# Reshaping a nanobody against a PqqD family protein

The starting design is a 115-residue nanobody (VHH) modelled on a PqqD family protein, or possibly one domain of it, from an unclassified Raineyella. All structures and binding effects here are computed, not measured.

Target sequence: MTTTQPRRVTRVEPVDRLELDDGVLLLYDRTVIRLTDLGRAVVEMCEQPLTEAEIAERLAAEFGEPPEGGLLEATHRLVEDLLSGDVLRRAEGRR

Starting nanobody: EVQLVESGGGLVQTGDSLRLSCAASGSISDYPLVAWFRQAPGKQRELVARVIGRTGKYYADFAKVRFTISRDTAKQTVYLQMSSLRPEDTAVYYCAVGNPFGKYWGQGTQVTVSS

Structure prediction before any mutation:
């Protein structure tokens, strides 16, 4: 009977950032993380907590329409990558 | 690691069509992003088209009408169909696949469009 609840993710705020031609460098306390434009776009959206469905919708609006599906699956992989890199975190139970 | 091999470039005339192929040595499904870029002599590399997942497509303004990115998941291959080619399309065309942290590039294929 376990159901999947929509998870919200939000960005982990960096100490500083440096814009690159094709991405961004994010400075954290003891690490520097380089993101591509794709990673940058997701992180910028996630200033406020968003679900993966909301992220996918915004990616489609910015990067193209997904007539055959598959964008949600790709969005999930992007989000999982960013979570594992500690660039995003799960937001607790609210928007 | 993935290796990418582009093919299908060559010398063509203004108005011609050309299809570029990018064959991956592994599963493209491991990479949410696949893309084509180009670099003309003396210019910076620029995006031509990208796909996020299977269907989320984006085209640079110069490519929106004339170029089509597609993929064949059974063959682990990405294509760039180019039509109505112009001399300003002369460049080395690169295939790339990527995730939020990095991209892997092919060696490129030369496209030369004569006037």
């Amino acid at each position: 009977m376990t159901t999947t609840q929509p998870r919200r993710v939000t960005r982990v705020e960096p100490v500083d950032r440096l814009e690159l031609d094709d991405g961004v460098l994010l400075l954290y306390d003891r690490t520097v993380i380089r993101l591509t434009d794709l990673g940058r776009a997701v992180v910028e959206m996630c200033e406020q907590p968003l679900t993966e469905a909301e992220i996918a919708e915004r990616l489609a609006a910015e990067f193209g329409e997904p007539p055959e599906g598959g964008l949600l699956e790709a969005t999930h992989r992007l989000v999982e990558d960013l979570l594992s890199g500690d660039v995003l975190r799960r937001a607790e139970g609210r928007r | 690691e993935v290796q990418l091999v582009e093919s299908g470039g060559g010398l063509v005339q203004t108005g011609d069509s050309l299809r570029l192929s990018c064959a991956a040595s592994g599963s493209i499904s491991d990479y949410p992003l696949v893309a084509w870029f180009r670099q003309a002599p003396g210019k910076q590399r620029e995006l031509v088209a990208r796909v996020i997942g299977r269907t989320g497509k984006y085209y640079a303004d110069f490519a929106k009408v004339r170029f089509t990115i597609s993929r064949d998941t059974a063959k682990q291959t990405v294509y760039l169909q180019m039509s109505s080619l112009r001399p300003e399309d002369t460049a080395v065309y690169y295939c790339a696949v990527g995730n939020p942290f990095g991209k892997y590039w092919g060696q490129g294929t030369q496209v030369t469009v004569s006037s």

Numbering runs sequentially along each chain, not by an antibody scheme. Substitutions are always in the nanobody, and each mutant is built on the current lead and compared with it.

In CDR1, the S29 backbone hydrogen-bonds to target R77, and P32 rests on target L78. In CDR2, R50 and I52 meet target F63, with I52 also reaching target L38 and L71, while T55 lies against target E68. In CDR3, the N99 and P100 backbones bond to target T36, and P100 and F101 together cover target I33, L35, L78, D81 and L82.

## CDR2 and the target around F63

It seems from the prediction that the R50K+R54P mutant binds less strongly than the current lead. R50 lay against target F63, and R54 only grazed target G69, G70 and E73. Lysine keeps the charge and proline restricts the backbone, but no reliable pose emerges to show which matters.

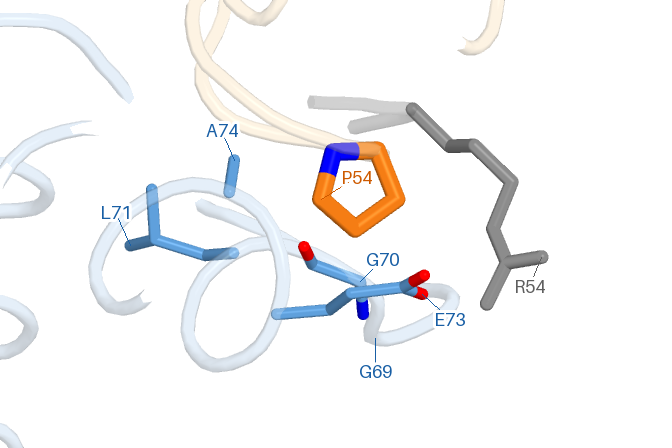
R54P (old side chain gray, new orange) is laid onto the earlier pose near target G69, G70 and E73 (blue). Throughout, dashed lines are the polar contacts of just the one model drawn; the discussion ignores those that don't recur across predictions.

Following R50K+G56T, the nanobody is predicted to bind more weakly. Threonine adds a branched side chain where G56 brushed target G64, E65 and P66. The placement is uncertain, and although both mutants so far share R50K, neither tests it alone.

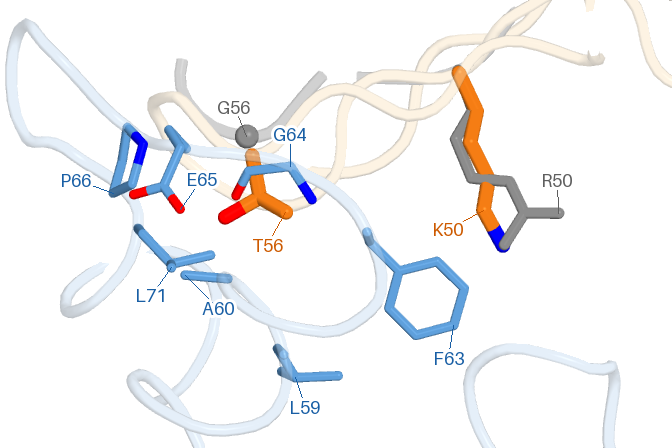
G56T and R50K are laid onto the earlier pose near target F63, G64 and E65.

Here's the takeaway for T55K+K57N: predicted binding deteriorates. T55 touched target E68 and bonded to the target's G69 backbone, while K57 skimmed target E65. Lysine might seem to suit this acidic loop, but no dependable complex results.

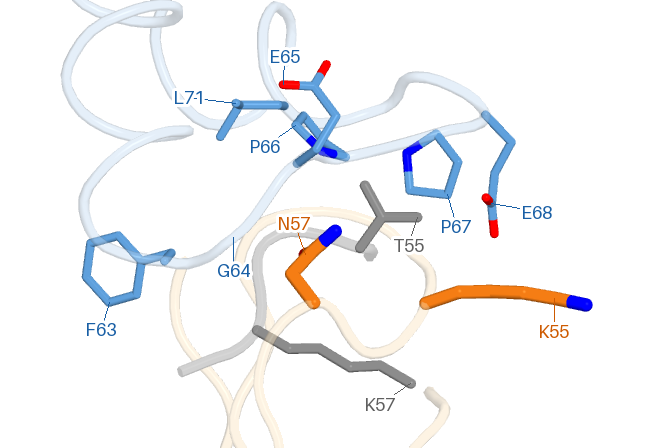
T55K and K57N are shown with target E65, P67 and E68.

The G56A+G102L mutant appears to bind less strongly in the model. G56 bordered target G64 to P66, and G102, in CDR3, bordered target T36. Both gain nonpolar side chains and lose flexibility, but with the pose unresolved, the cause is unknown.

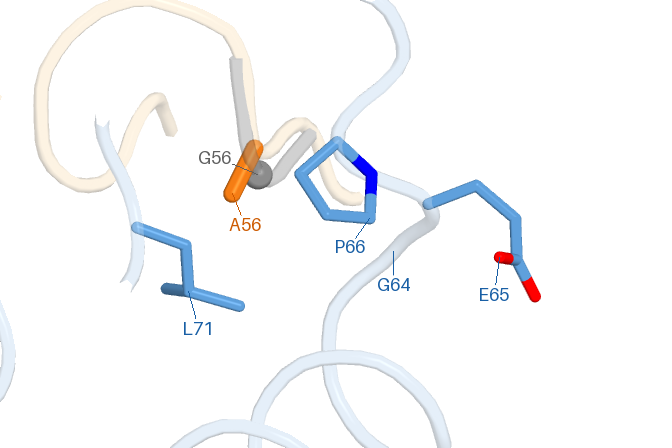
G56A is laid onto the earlier pose beside target G64, E65 and P66.

## The loops facing target L38, T36 and L82

Following L33R+N99K, computed binding is weaker. Nanobody L33 lightly touched target L38, and the N99 backbone bonded to target T36. The model cannot place this mutant, perhaps because a charge sits poorly beside leucine.

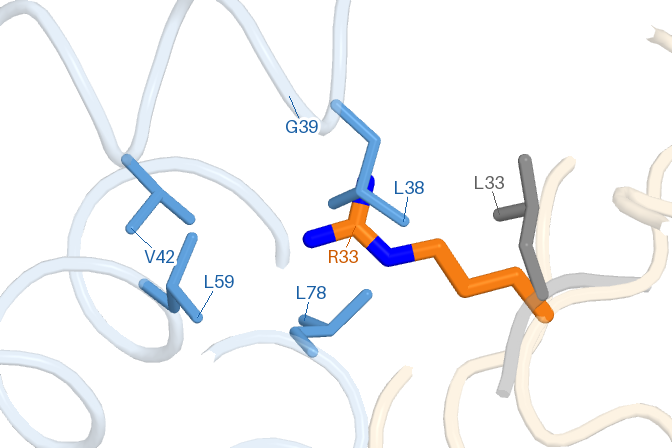
L33R is laid onto the earlier pose near target L38, L59 and L78.

The takeaway for Y58R+P100I is that predicted binding deteriorates. Y58 just reached target F63, while P100 bonded to target T36 and nestled against target L78, D81 and L82. No trustworthy pose remains. Proline's ring may hold the backbone ready for those bonds in a way isoleucine cannot.

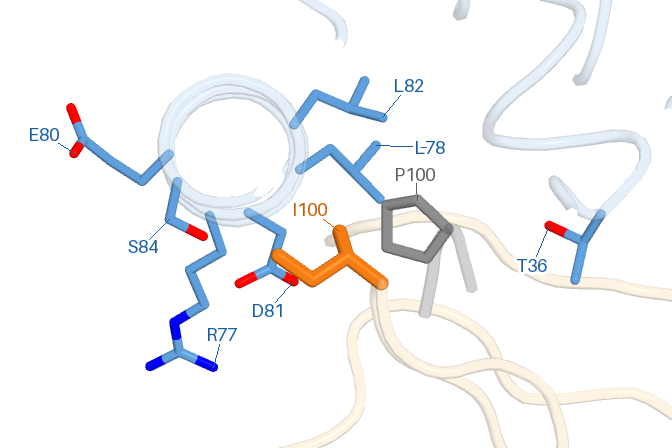
P100I is laid onto the earlier pose among target T36, L78, D81 and L82.

It seems that Y58V+F101V binds less strongly, as modelled, with no settled placement. Both aromatic rings go, one skimming target F63 and the other spanning target I33, L35, D81 and L82. Valine may be too short to fill that second patch.

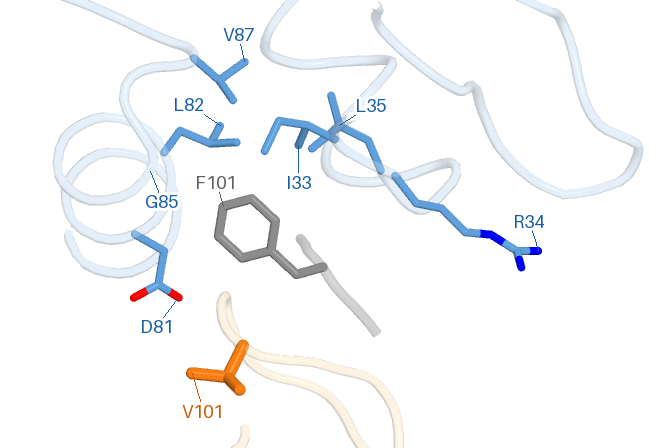
F101V is laid onto the earlier pose facing target I33, L35 and L82.

## The target surface from T36 to E65

With L33F+G56D, the nanobody is expected to bind more weakly. A larger ring arrives beside target L38, and an acid beside target E65. Crowding or repulsion could be responsible, but the pose is too uncertain to tell.

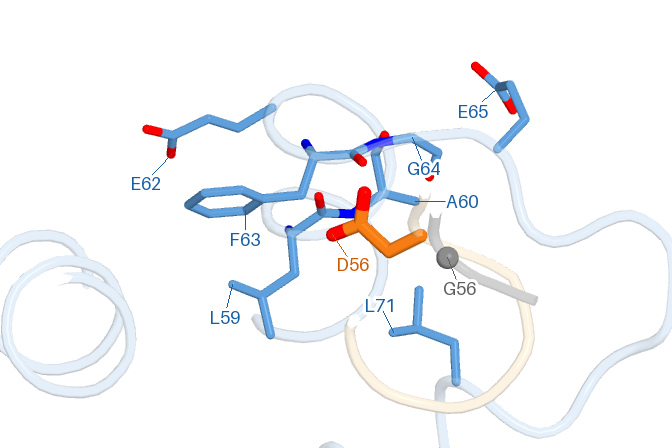
G56D is laid onto the earlier pose near target E62, F63 and E65.

Here's the takeaway for G56T+G98E: predicted binding improves. Position 56 goes from a glancing touch to resting on target A60 and G64. G98 had no lasting contact, whereas E98 lies against target T36 and L38, hydrogen-bonding to T36 and the L38 backbone. Nanobody L33 also gains contact with target F63.

A carboxylate is a good acceptor for hydroxyl and backbone NH groups, which may explain the fit of E98. G56T lost when paired with R50K, so its partner matters, and neither substitution earns sole credit. Both pass into the current lead.

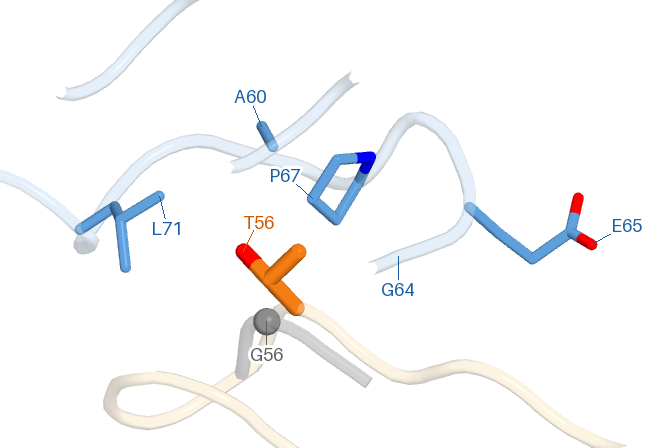
G56T is shown beside target A60, G64 and E65.

## The hydrophobic patches and their edges

The P32K+Y58W mutant appears in the prediction to bind far less strongly than the current lead. P32 rested on target L78, and Y58 grazed target F63 and G64. Charge beside leucine or tryptophan's bulk could be at fault, but there is no credible pose to inspect.

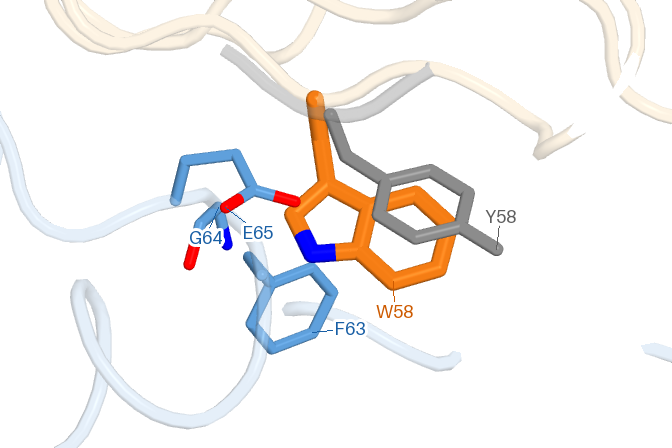
Y58W is laid onto the earlier pose near target F63 and G64.

Following I52R+F101Y, predicted binding is much weaker, and the complex is ill-defined. I52 sat against target F63 and L71, and F101 against target I33, L35, D81 and L82. Both substitutions bring polar groups to largely greasy surfaces, where shedding water is probably costly.

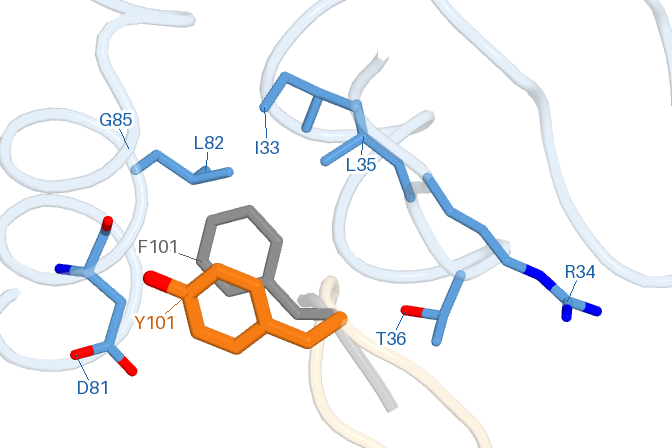
F101Y is laid onto the earlier pose facing target I33, L35 and L82.

For I28L+G102D, the takeaway is that computed binding improves. Position 28 makes no steady contact before or after, and D102 only brushes target T36, as glycine did. The contacts do not explain the gain, but both substitutions join the current lead.

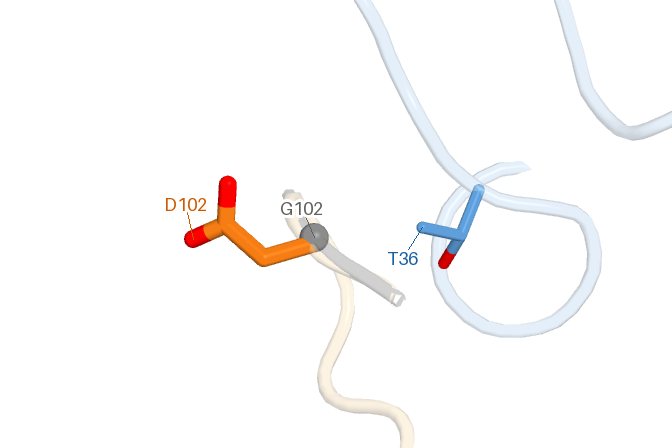
G102D is shown next to target T36.

It seems that L33V+F101D binds far less strongly in the model, which finds no firm pose. Valine shortens a side chain that reached target L38 and F63. Aspartate removes the ring from target L35 and L82 and puts an acid near target D81, probably a poor match on both grounds.

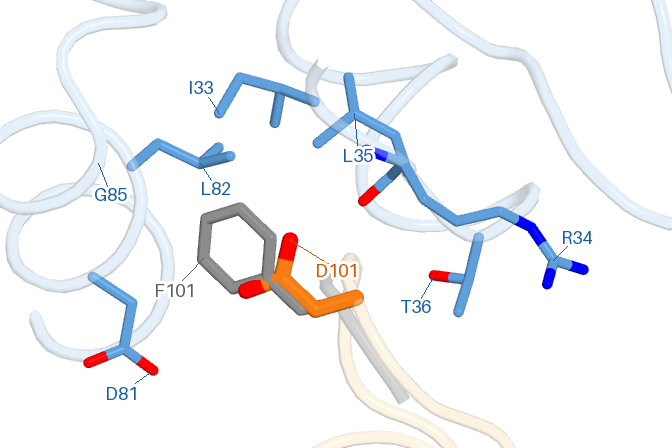
F101D is laid onto the earlier pose near target L35, D81 and L82.

## Around target R77 and F63

Following G53R+P100L, the nanobody is predicted to bind more weakly. G53 skimmed target L71 and A74, whereas R53 presses on target A74 and R77, bringing like charges together. L100 keeps the backbone bonds to target T36 and adds contact with target G39 and D81.

Elsewhere, I52 gains target F63, but S29 loses its bond to target R77, P32 leaves target L78, and R50 loses a bond to the target's F63 backbone. The added bulk may disturb neighboring contacts more than it helps.

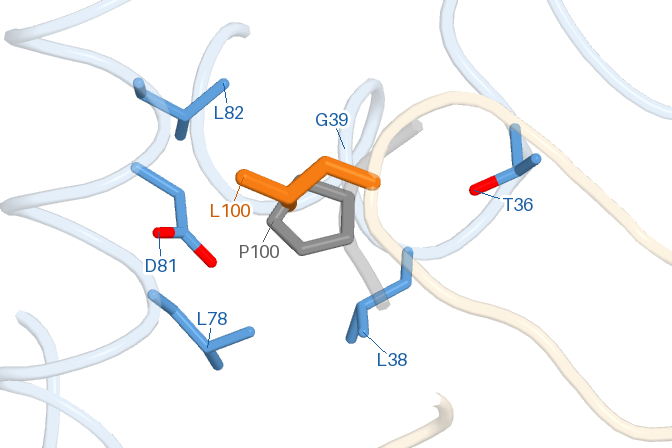
P100L is shown among target T36, G39, L78 and L82.

Here's the takeaway for S29R+R50K: predicted binding improves greatly. R29 gives up serine's backbone bond to target R77 and sits near that like charge, which hardly explains a gain. K50 stays on target F63 but drops arginine's bonds to the target's E62 and F63 backbones.

CDR2 rearranges its contacts. T56 leaves target A60 and G64 for F63, I52 also lies against target F63, and T55 hydrogen-bonds to target E68, while K57 loses a backbone-to-backbone bond with target E65. Closer packing around that phenylalanine may be the benefit. R50K appeared in two losing mutants, so its value probably depends on context. Both substitutions carry into the current lead.

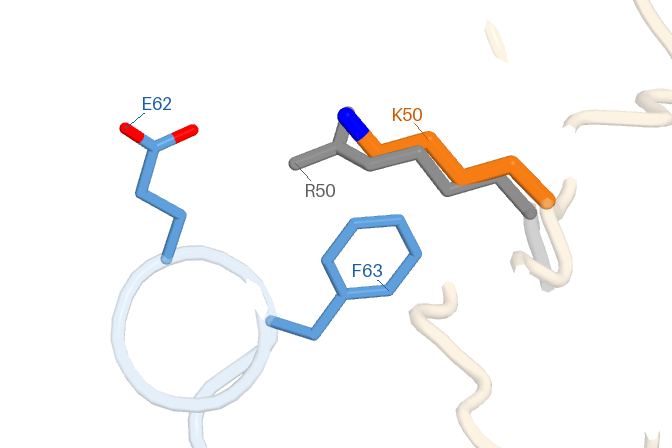
R50K is shown beside target E62 and F63.

The K50R+T56G mutant seems to bind far less strongly, as computed. R50 still meets target F63, but glycine gives up threonine's packing there and its hydrogen bond to target E68. T55 loses its bond to that glutamate too. This suggests that the two threonines work together, though the reversion at 50 may contribute.

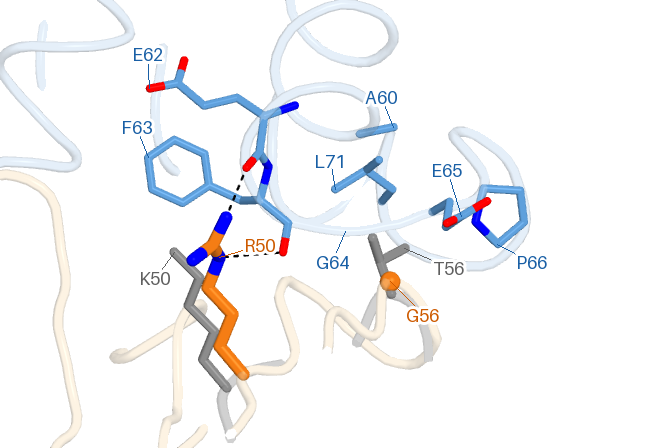
T56G and K50R are shown near target F63, G64 and E65.

## The CDR3 tip and the outer contacts

Following K57R+F101M, modelled binding is much weaker. R57 loses the backbone bond to target E65, and M101 keeps target L35 and L82 but not I33 or D81. The pose shifts: R29 meets target E68, R54 bonds to the target's E65 backbone, P32 moves from target L78 to L38, and nanobody L33 leaves target L38 and F63. Flexible methionine may anchor the loop less well than a flat ring.

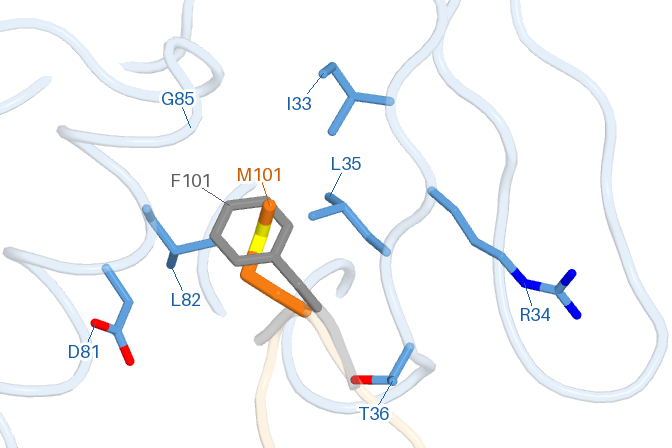
F101M is shown facing target I33, L35, D81 and L82.

The takeaway for K57R+P100L is that predicted binding deteriorates sharply. K57 bonded to target E65 and P100 to target T36, and the mutant has no convincing pose. Each substitution has appeared in another losing pair, but neither is tested alone.

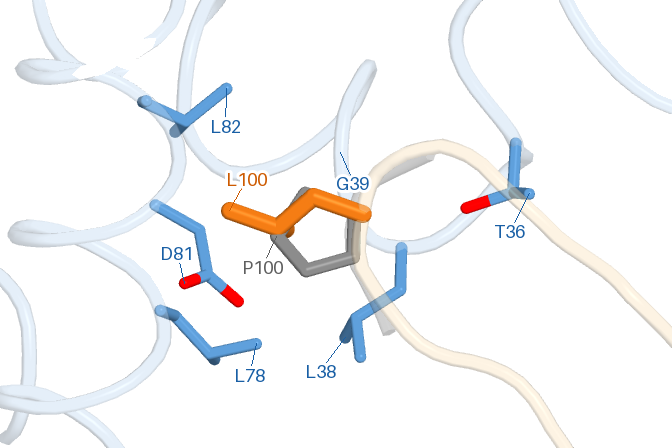
P100L is laid onto the earlier pose among target T36, L78 and L82.

It seems that R29P+K50M binds far less strongly in the prediction. Proline removes the charge near target R77 but constrains CDR1, while methionine removes the charge beside target F63. Without a reliable placement, their effects cannot be separated.

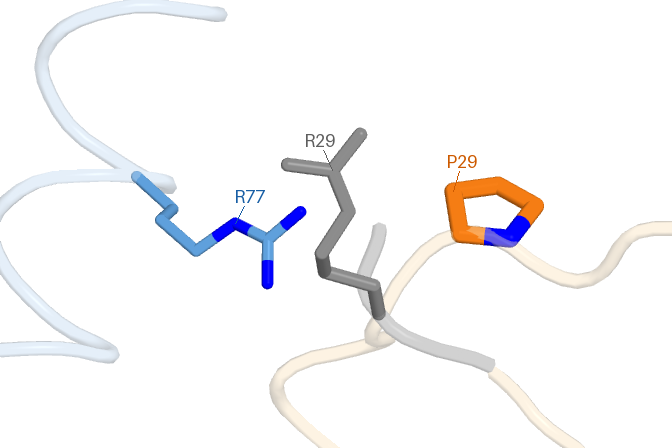
R29P is laid onto the earlier pose beside target R77.

## What this target wants

The best design carries I28L+S29R+R50K+G56T+G98E+G102D. It has a confidently modelled interface and is predicted to bind far more strongly than the start.

Final nanobody: EVQLVESGGGLVQTGDSLRLSCAASGSLRDYPLVAWFRQAPGKQRELVAKVIGRTTKYYADFAKVRFTISRDTAKQTVYLQMSSLRPEDTAVYYCAVENPFDKYWGQGTQVTVSS

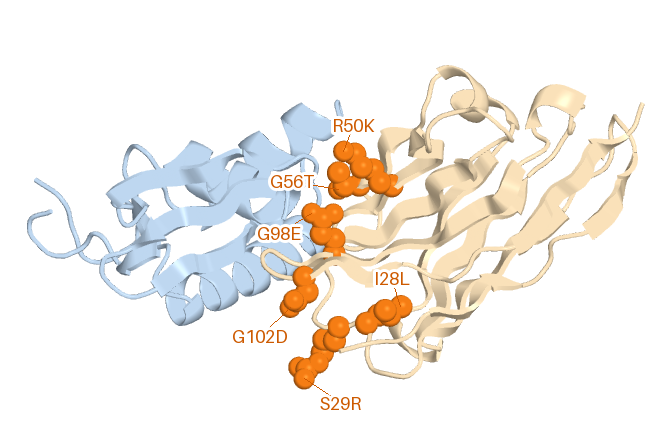
The final complex shows the target in pale blue and the nanobody in pale orange, with changed side chains as orange spheres.

Because substitutions came in pairs, single-position preferences are inferences. The predictions favor a CDR3 with glutamate at 98 bonding to target T36 and L38, proline at 100 presenting its backbone to target T36, and phenylalanine at 101 covering target I33, L35 and L82.

They also favor surrounding target F63 with nanobody L33, K50, I52, T56 and Y58, while the threonines at 55 and 56 hydrogen-bond to target E68. In CDR1, P32 rests on target L78 and D30 forms a salt bridge with target R77. Nanobody L28, R29 and D102 belong to winning pairs without a clear contact explanation.

The predictions discourage charges at the nonpolar positions 32, 33 and 52, and every mutant replacing P100 or F101 fares worse. Avoid judging a side chain apart from its neighbors: R50K and G56T lose together on the starting design, yet both belong to the best one.